Mutating a nanobody against the UvsE endonuclease

The target, UV damage repair endonuclease UvsE from Bacillota (possibly one domain of it): MSTNIKRRLVIENDEKNYTINDVLLISSKIGIPVVFDNLHHEINGDNSDIKEIILKCRKTWREKDGLQKIHYSQQAKGKKVGKHSDTIEPKTFLNFLKKIKGIDLDIMFEVKDKNISVEKIHDILKNKAHV

The starting nanobody: QVQLQESGGGLVQAGGSLRLSCAASGTDVGTISMGWYRQAPGKQREWVAGIYSSGSTNYADFVKGRFTISRDNAKNTVFLQMNSLKPEDTAVYYCNRLLYEEDIEKAPWGKGTQVTVSS

This is the structural model for those sequences.
Amino acid sequence: MSTNIKRRLVIENDEKNYTINDVLLISSKIGIPVVFDNLHHEINGDNSDIKEIILKCRKTWREKDGLQKIHYSQQAKGKKVGKHSDTIEPKTFLNFLKKIKGIDLDIMFEVKDKNISVEKIHDILKNKAHV
Amino acid sequence: QVQLQESGGGLVQAGGSLRLSCAASGTDVGTISMGWYRQAPGKQREWVAGIYSSGSTNYADFVKGRFTISRDNAKNTVFLQMNSLKPEDTAVYYCNRLLYEEDIEKAPWGKGTQVTVSS
């Protein structure tokens, strides 16, 4: 599984300067796919519905760009606003998945223990499917 | 237009409790991230607690389990329950949308609500 750096530029809503709507406007002018970042939007975003945002971002991804990607992280407990947690708390993430049900996309965890968090979520989903 | 009004401050003895309210209009507190901040005399305004749009909560280290942030979406209000108050908690308390540290100074602020903790 390669990708992706060689594929080209993407643009992402950031914590300070560019909201998701700003980068969607830029994308409409220059044709670059948009990556949605949940924590940046959670802190410095508007009241927009997350599913609607992700569907708008999906329109910026052409077939040649591959499957839409988003970045997902959670706030580190007790740390300054915007600091990423080291790991993913499953209940909060599963609630996020419910909000975006039915959308086919890649979720990139931006946490220190990435592989551990991926396996933790995977095990929870398997157990719910077979109980 | 977004309007936020803080209330619930007062004079309380050390060890006491207060519940602050932040009534909002022009925005839905259930869909955005909200925070409490405070400014003591001679100090800069500092973050106290946050409730994220996801429902997760976060607190500054000095809180040490004494405060709880919550919201009531039906009343469009955010609360800060403050227990085990100490004289060093004396400050004007403000609510706002959740802000990054570098944005605190630049943001618009209301009048706040005074909390005074006597020894």
């Amino acid at each position: 599984m390669s990708t992706n750096i060689k594929r080209r530029l993407v643009i992402e809503n950031d914590e300070k300067n560019y909201t998701i709507n700003d980068v969607l406007l830029i994308s409409s002018k220059i044709g670059i796919p948009v990556v949605f970042d949940n924590l940046h939007h959670e802190i410095n975003g508007d009241n927009s519905d997350i599913k609607e945002i992700i569907l708008k971002c999906r329109k910026t991804w052409r077939e040649k760009d591959g499957l839409q990607k988003i970045h997902y992280s959670q706030q580190a407990k007790g740390k300054k606003v915007g600091k990423h947690s080291d790991t993913i708390e499953p209940k909060t993430f599963l609630n996020f998945l419910k909000k975006i049900k039915g959308i086919d996309l890649d979720i990139m965890f931006e946490v220190k223990d990435k592989n551990i968090s991926v396996e933790k979520i995977h095990d929870i989903l398997k157990n719910k499917a077979h109980v | 237009q977004v309007q936020l009004q803080e209330s619930g401050g007062g004079l309380v003895q050390a060890g006491g409790s207060l519940r602050l309210s932040c009534a909002a209009s022009g925005t839905d507190v259930g869909t955005i991230s909200m925070g409490w901040y405070r400014q003591a005399p001679g100090k800069q305004r500092e973050w106290v607690a946050g409730i994220y749009s996801s429902g997760s909560t976060n607190y500054a280290d000095f809180v040490k389990g004494r405060f709880t942030i919550s919201r009531d979406n039906a009343k469009n209000t955010v609360f800060l329950q403050m227990n085990s108050l100490k004289p060093e908690d004396t400050a004007v308390y403000y609510c706002n949308r959740l802000l990054y540290e570098e944005d605190i100074e630049k943001a618009p602020w209301g009048k706040g609500t005074q909390v005074t903790v006597s020894s």

The site on the target includes helical residues around Glu42 and Ile43, and loops at Glu15–Lys16, Asn44–Asn47 and Gln75–Gly82. Numbering runs sequentially along each chain, without an antibody scheme. Every structure and binding outcome here is computed, with no experiment behind it. Each candidate mutates the best nanobody so far, called the reference, and is compared with it.

1. Q: Is p.Asp103Leu positive, negative or null for affinity? A: Positive, most likely. In the binder's CDR3, Asp103 has no stable contact, whereas leucine rests against target Lys16, whose long hydrocarbon stem plausibly suits a greasy neighbour. Binder residues 30, 31 and 53 also gain contacts with target Asn47. This becomes the reference.

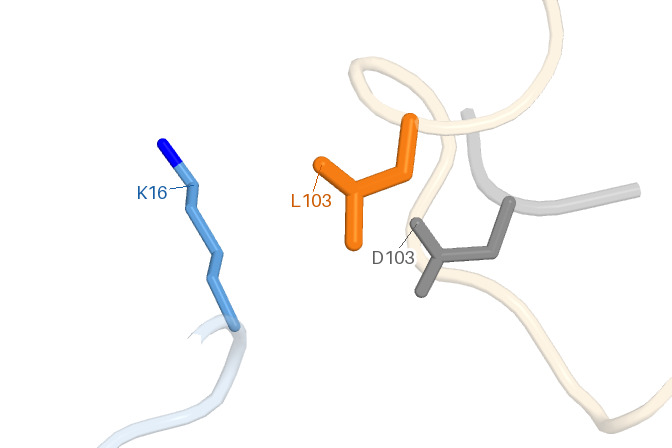
p.Asp103Leu beside target Lys16, with the old side chain gray, the new one orange and target residues blue. Here and below, any dashes link polar atoms that lie close in one sampled model; only those that persist from model to model count as bonds in the text.

2. Q: Before p.Tyr100Pro goes on the order sheet, does it hurt binding? A: No, it is predicted to help. The CDR3 tyrosine lies against target Glu15, Ile43 and Gly82, while proline meets Glu15 and Lys16. Binder Tyr52 also loses touch with target Ile43. Proline restricts the backbone, so a steadier loop may outweigh the lost packing. The mutation is carried forward.

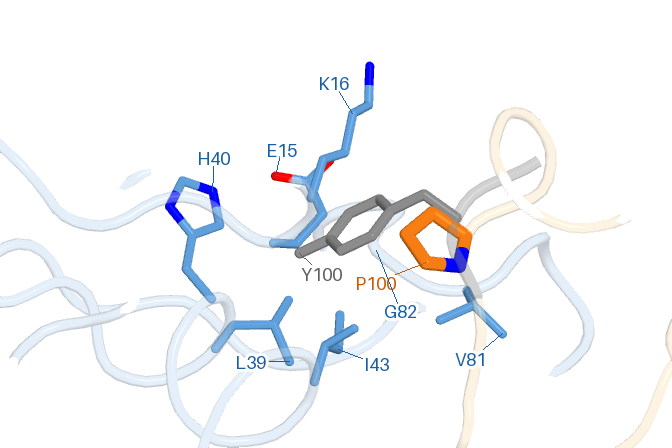
p.Tyr100Pro with target Glu15, Lys16, Ile43 and nearby residues.

3. Q: What is the expected affinity change for p.Leu98Ile? A: A decrease. Both side chains at this CDR3 position contact target Val81, so the contacts alone don't explain it. Isoleucine branches closer to the backbone and may fit less comfortably. Leu98 stays.

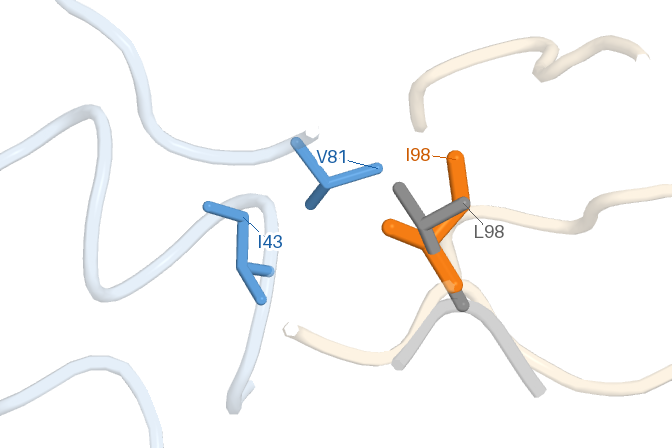
p.Leu98Ile with target Ile43 and Val81.

4. Q: With p.Ser33Thr, does the binder become less sticky? A: Yes, far less, by prediction. Ser33 in CDR1 hydrogen-bonds to the backbone of target Glu42, but with threonine no reliable complex emerges. The hydroxyl is still there, which suggests the extra methyl lacks room. The reference stands.

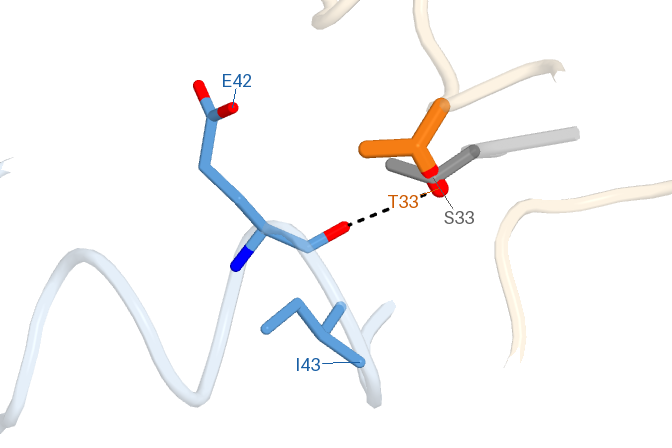
p.Ser33Thr with target Glu42 and Ile43.

5. Q: Weaker or stronger: the binder with p.Glu101Trp? A: Much weaker, as modelled. Glu101 in CDR3 only grazes target Lys80, yet the tryptophan variant has no convincing placement. Added bulk or the loss of a negative charge near lysine could be responsible. Glu101 is retained.

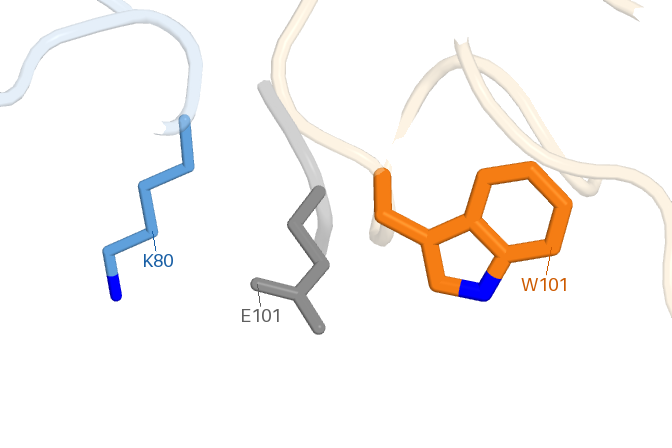
p.Glu101Trp near target Lys80.

6. Q: How does p.Tyr59Gln + p.Arg97Ser rate for affinity? A: Negative, most likely. Tyr59 in CDR2 brushes target Gly78, and Arg97 in CDR3 brushes target Ile43 and Asn44. Neither replacement holds a contact, the nanobody shifts, and its Asn58 stops packing against target Gln75. The old residues may help position the binder, though their roles can't be separated. Both mutations are dropped.

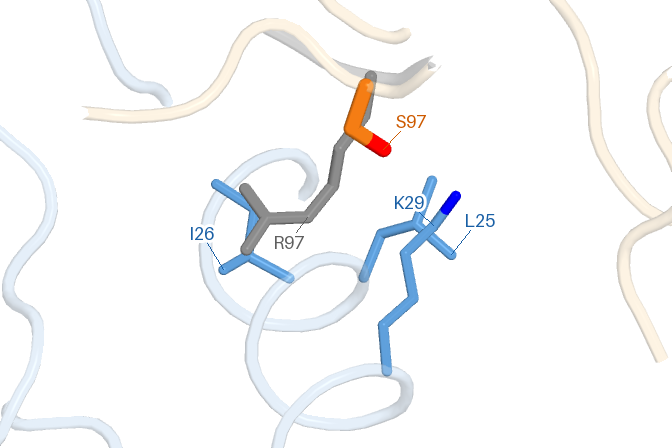
p.Arg97Ser, with the old binder laid onto the new pose, and target Leu25, Ile26 and Lys29.

7. Q: Would ordering p.Ser54Arg + p.Asn58Asp cost any binding? A: Yes, predicted binding suffers badly. In CDR2, Ser54 hydrogen-bonds to target Glu42, while Asn58 lies against target Gln75 and bonds to the backbone of Gly78 and Lys79. The variant finds no dependable pose. Arginine may be too long, and aspartate lacks asparagine's hydrogen-bond donor; either could be to blame. Neither is kept.

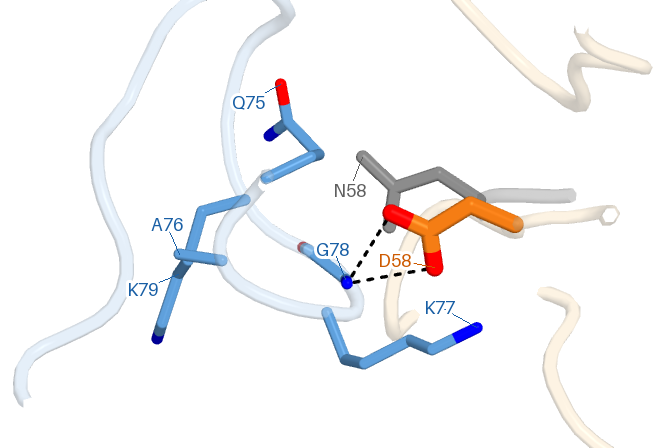
p.Asn58Asp beside the target loop from Gln75 to Lys79.

8. Q: What affinity change is expected from p.Leu98Tyr? A: A large decrease. Leucine sits against target Val81, whereas tyrosine leaves the binder's position uncertain. Together with the isoleucine result, this suggests a spot that is particular about shape. The reference is unchanged.

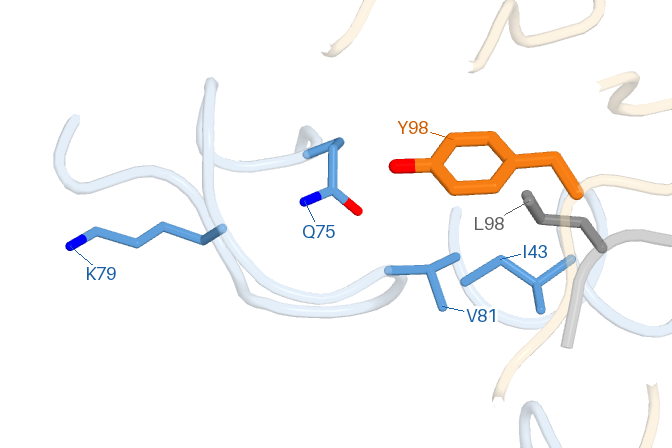
p.Leu98Tyr with target Ile43, Gln75, Lys79 and Val81.

9. Q: Does p.Tyr52Arg make the binder less sticky? A: Yes, the prediction is much less sticky. Tyr52 in CDR2 packs against target Glu42 and Gln75 and hydrogen-bonds to the latter. Arginine gives no credible complex, despite the nearby acid. A flexible, charged chain probably can't replace the flat ring, and Tyr52 stays.

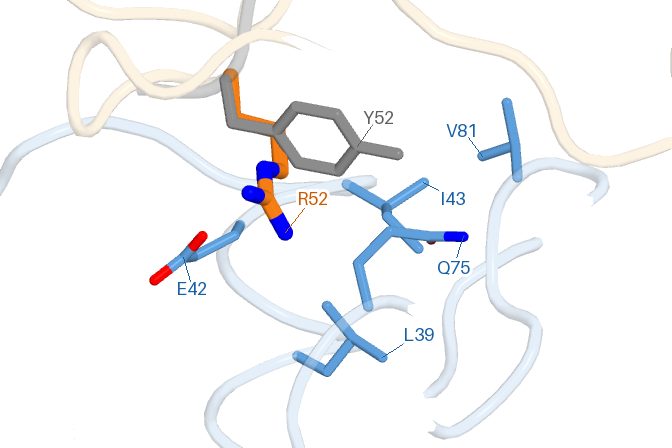
p.Tyr52Arg with target Glu42, Ile43, Gln75 and their neighbours.

10. Q: Is the binder weaker or stronger with p.Pro100Leu? A: Weaker, in the prediction. Leucine keeps proline's contacts with target Glu15 and Lys16 and adds Ile43 and Val81. Binder Ser53 gains hydrogen bonds to target Glu42, while binder Thr57 loses its bond to target Lys77. As with tyrosine, broader contact doesn't pay, consistent with proline helping through loop shape. Pro100 remains.

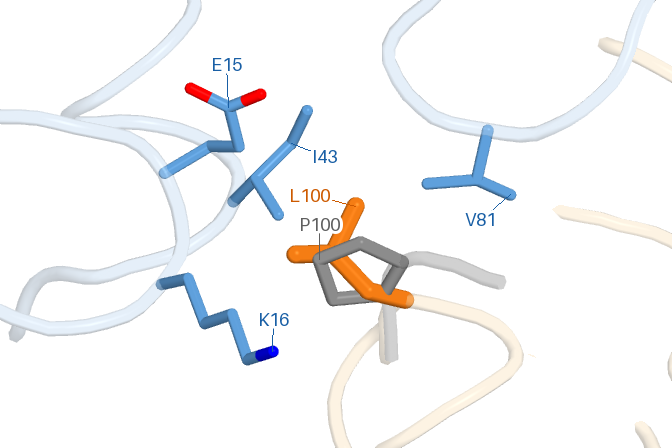
p.Pro100Leu with target Glu15, Lys16, Ile43 and Val81.

11. Q: Positive, negative or null for affinity: p.Leu99Val + p.Ala107Leu? A: Positive, most likely. In CDR3, position 99 only skims target Val81 before and after, and 107 never holds a contact. Elsewhere, binder Ser33 moves its hydrogen bond from the backbone of target Glu42 to that of Ile43. Binder Tyr52 regains target Ile43, and binder Ser53 forms a backbone-to-backbone bond with target Glu42. The benefit looks indirect and can't be assigned to either mutation. Both join the reference.

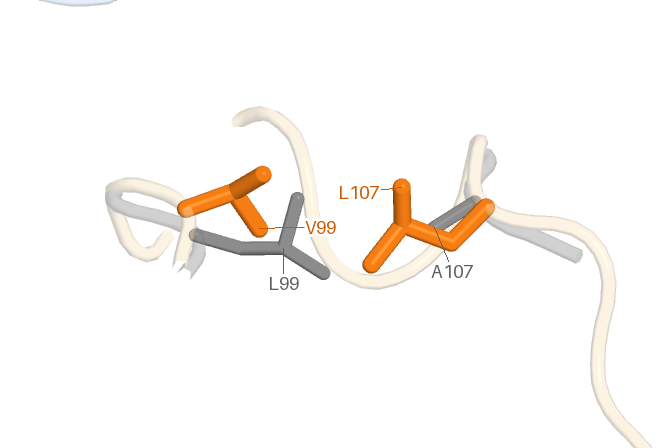
p.Leu99Val + p.Ala107Leu, with no target residue close enough to draw.

12. Q: Before we order p.Ile32Trp + p.Pro100Asp, does it hurt binding? A: Yes, modelled binding suffers greatly. Tryptophan in CDR1 packs against target Gly45, which isoleucine hardly reaches. Aspartate forms a salt bridge with target Lys16 but sits near the like-charged Glu15. The previous candidate's gains at binder residues 33, 52 and 53 are undone, though other hydrogen bonds appear. Repulsion, a looser loop or tryptophan's bulk could each contribute. The pair is discarded.

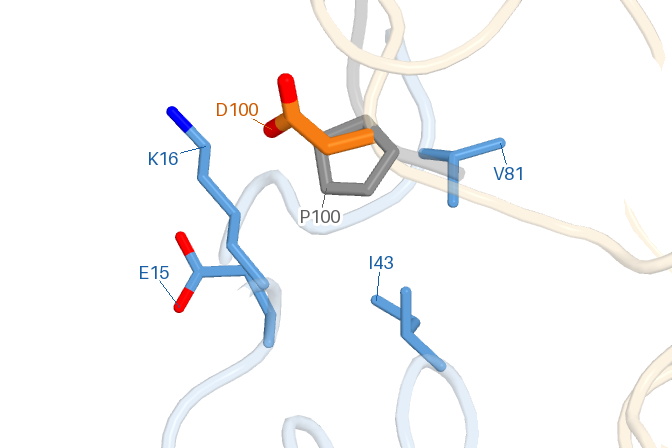
p.Pro100Asp with target Glu15, Lys16, Ile43 and Val81.

13. Q: What is the expected affinity change for p.Tyr52Arg on the updated reference? A: A large decrease. Tyrosine now packs against target Ile43 as well as Glu42 and Gln75, and arginine again yields no trustworthy pose. The same result in two backgrounds strengthens the case for the ring, so Tyr52 is kept.

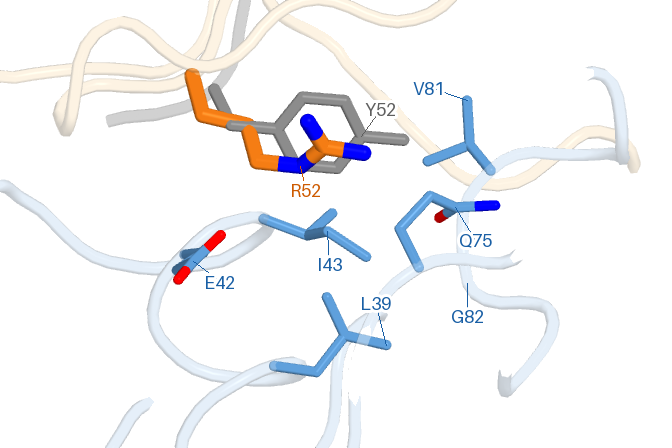
p.Tyr52Arg, laid onto the earlier design's pose, with target Glu42, Ile43, Gln75 and surrounding residues.

14. Q: With p.Glu102Asp, does the binder lose stickiness? A: No, it is predicted to get stickier. Both acids at this CDR3 position form a salt bridge with target Lys16, and binder Ser33 gains packing against target Ile43. The shorter side chain may let the binder settle more snugly. This is the new reference.

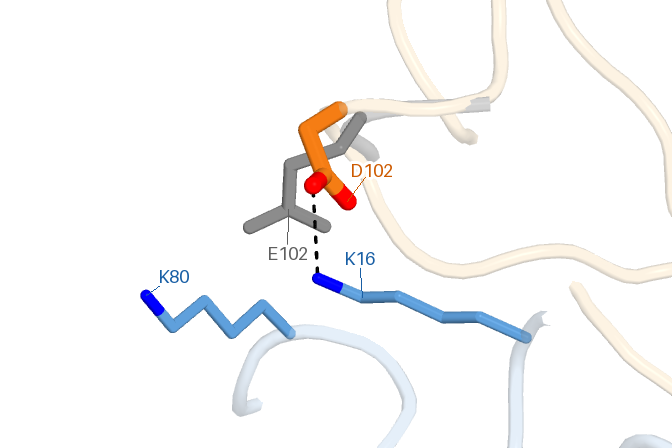
p.Glu102Asp with target Lys16 and Lys80.

15. Q: Weaker or stronger with p.Ser33Ala + p.Tyr52His? A: Much weaker, as computed. Alanine still touches target Ile43 but cannot hydrogen-bond to its backbone. Histidine packs against target Glu42 and Gln75 and bonds to Glu42, but gives up tyrosine's Ile43 contact and Gln75 bond. Binder Gly30 and Ser53 lose contacts too. Either mutation could drive the loss, and neither is adopted.

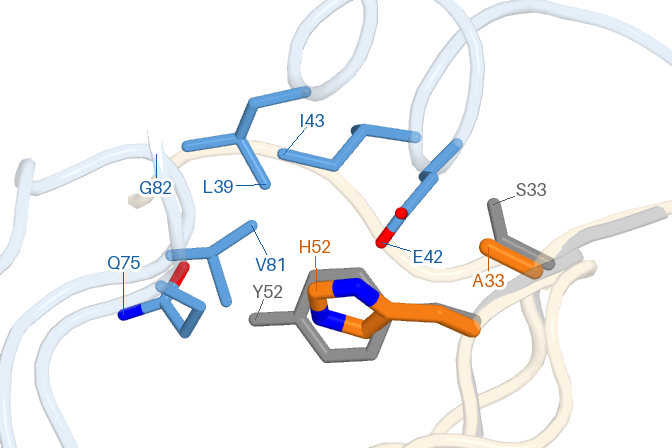
p.Ser33Ala + p.Tyr52His with target Glu42, Ile43, Gln75 and adjacent residues.

16. Q: How would you rate p.Asp102Ser for affinity? A: Null, most likely. A hydrogen bond replaces the salt bridge with target Lys16, and binder Thr57 loses its bond to target Lys77. With serine about equal to aspartate, and aspartate ahead of glutamate, being short and polar seems to matter more than charge. The reference keeps Asp102.

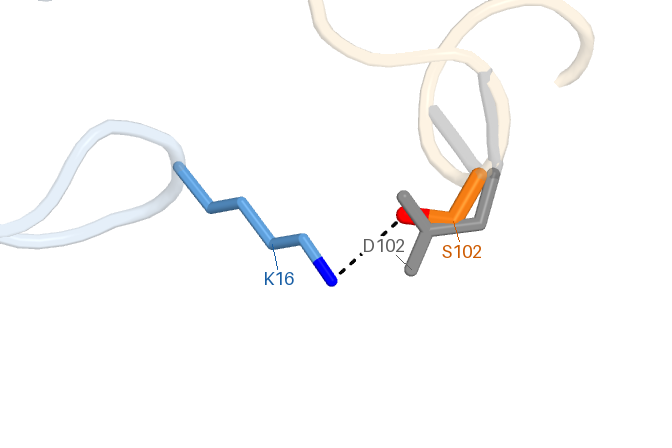
p.Asp102Ser beside target Lys16.

17. Q: If p.Leu98Val goes on the order sheet, does binding suffer? A: Yes, it is predicted to. Valine still meets target Val81, but binder Ser53 stops packing against target Glu42. Like isoleucine, valine branches next to the backbone, again suggesting that leucine's shape fits better. Leu98 is retained.

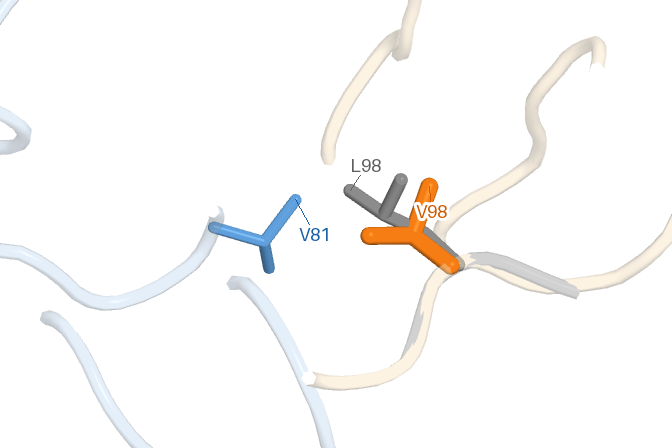
p.Leu98Val beside target Val81.

18. Q: What change in affinity is expected for p.Val99Phe? A: A large decrease. Valine scarcely contacts target Val81, while phenylalanine reaches target Lys16. Binder Ser33 switches its bond from target Ile43 back to Glu42, and binder Ser53 loses its packing and backbone-to-backbone bond with target Glu42. The ring probably nudges the binder out of its preferred seating. Val99 stays.

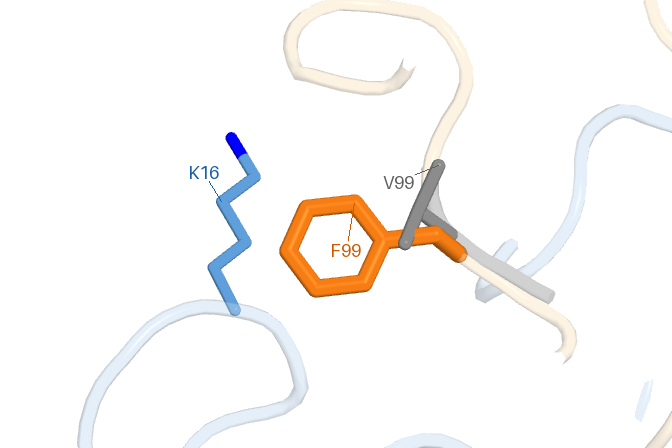
p.Val99Phe beside target Lys16.

The best design overall is candidate 14, carrying p.Leu99Val + p.Tyr100Pro + p.Glu102Asp + p.Asp103Leu + p.Ala107Leu, all in CDR3. It is predicted to bind far better than the start, with a confidently modelled interface.

Its sequence: QVQLQESGGGLVQAGGSLRLSCAASGTDVGTISMGWYRQAPGKQREWVAGIYSSGSTNYADFVKGRFTISRDNAKNTVFLQMNSLKPEDTAVYYCNRLVPEDLIEKLPWGKGTQVTVSS

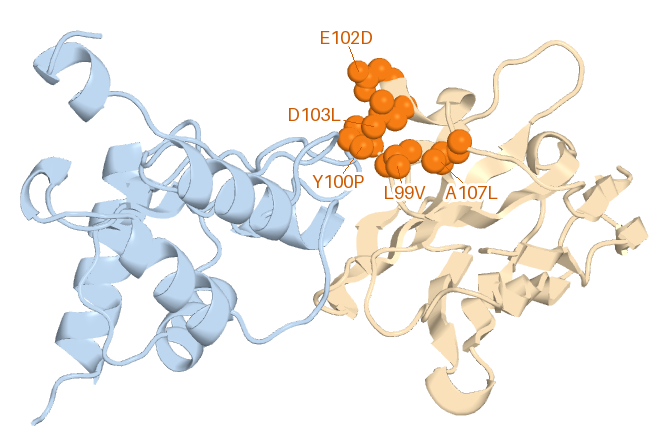
The final complex, with the target pale blue, the binder pale orange and the side chains that differ from the start as orange spheres.

So what does this target want? Around its Glu42, Ile43 and Gln75, the predictions favor a small hydroxyl at binder position 33 and tyrosine at 52. Binder Gly30, Thr31, Ser53 and Ser54 add hydrogen bonds along target Glu42–Asn47, and binder Thr57 and Asn58 hold target Lys77–Lys79. Target Val81 is covered by framework Trp47 and by Leu98, where leucine beats every alternative tried. Near target Glu15 and Lys16, the predictions favor a binder with proline at 100, a short polar residue at 102 and leucine at 103. Val99 and Leu107 are favored as a pair.

In the binder, the predictions argue against threonine at 33, arginine at 52, isoleucine or valine at 98, and large aromatics at 98, 99 or 101. They also caution against chasing extra contact in CDR3 when it unsettles the hydrogen bonds made by CDR1 and CDR2.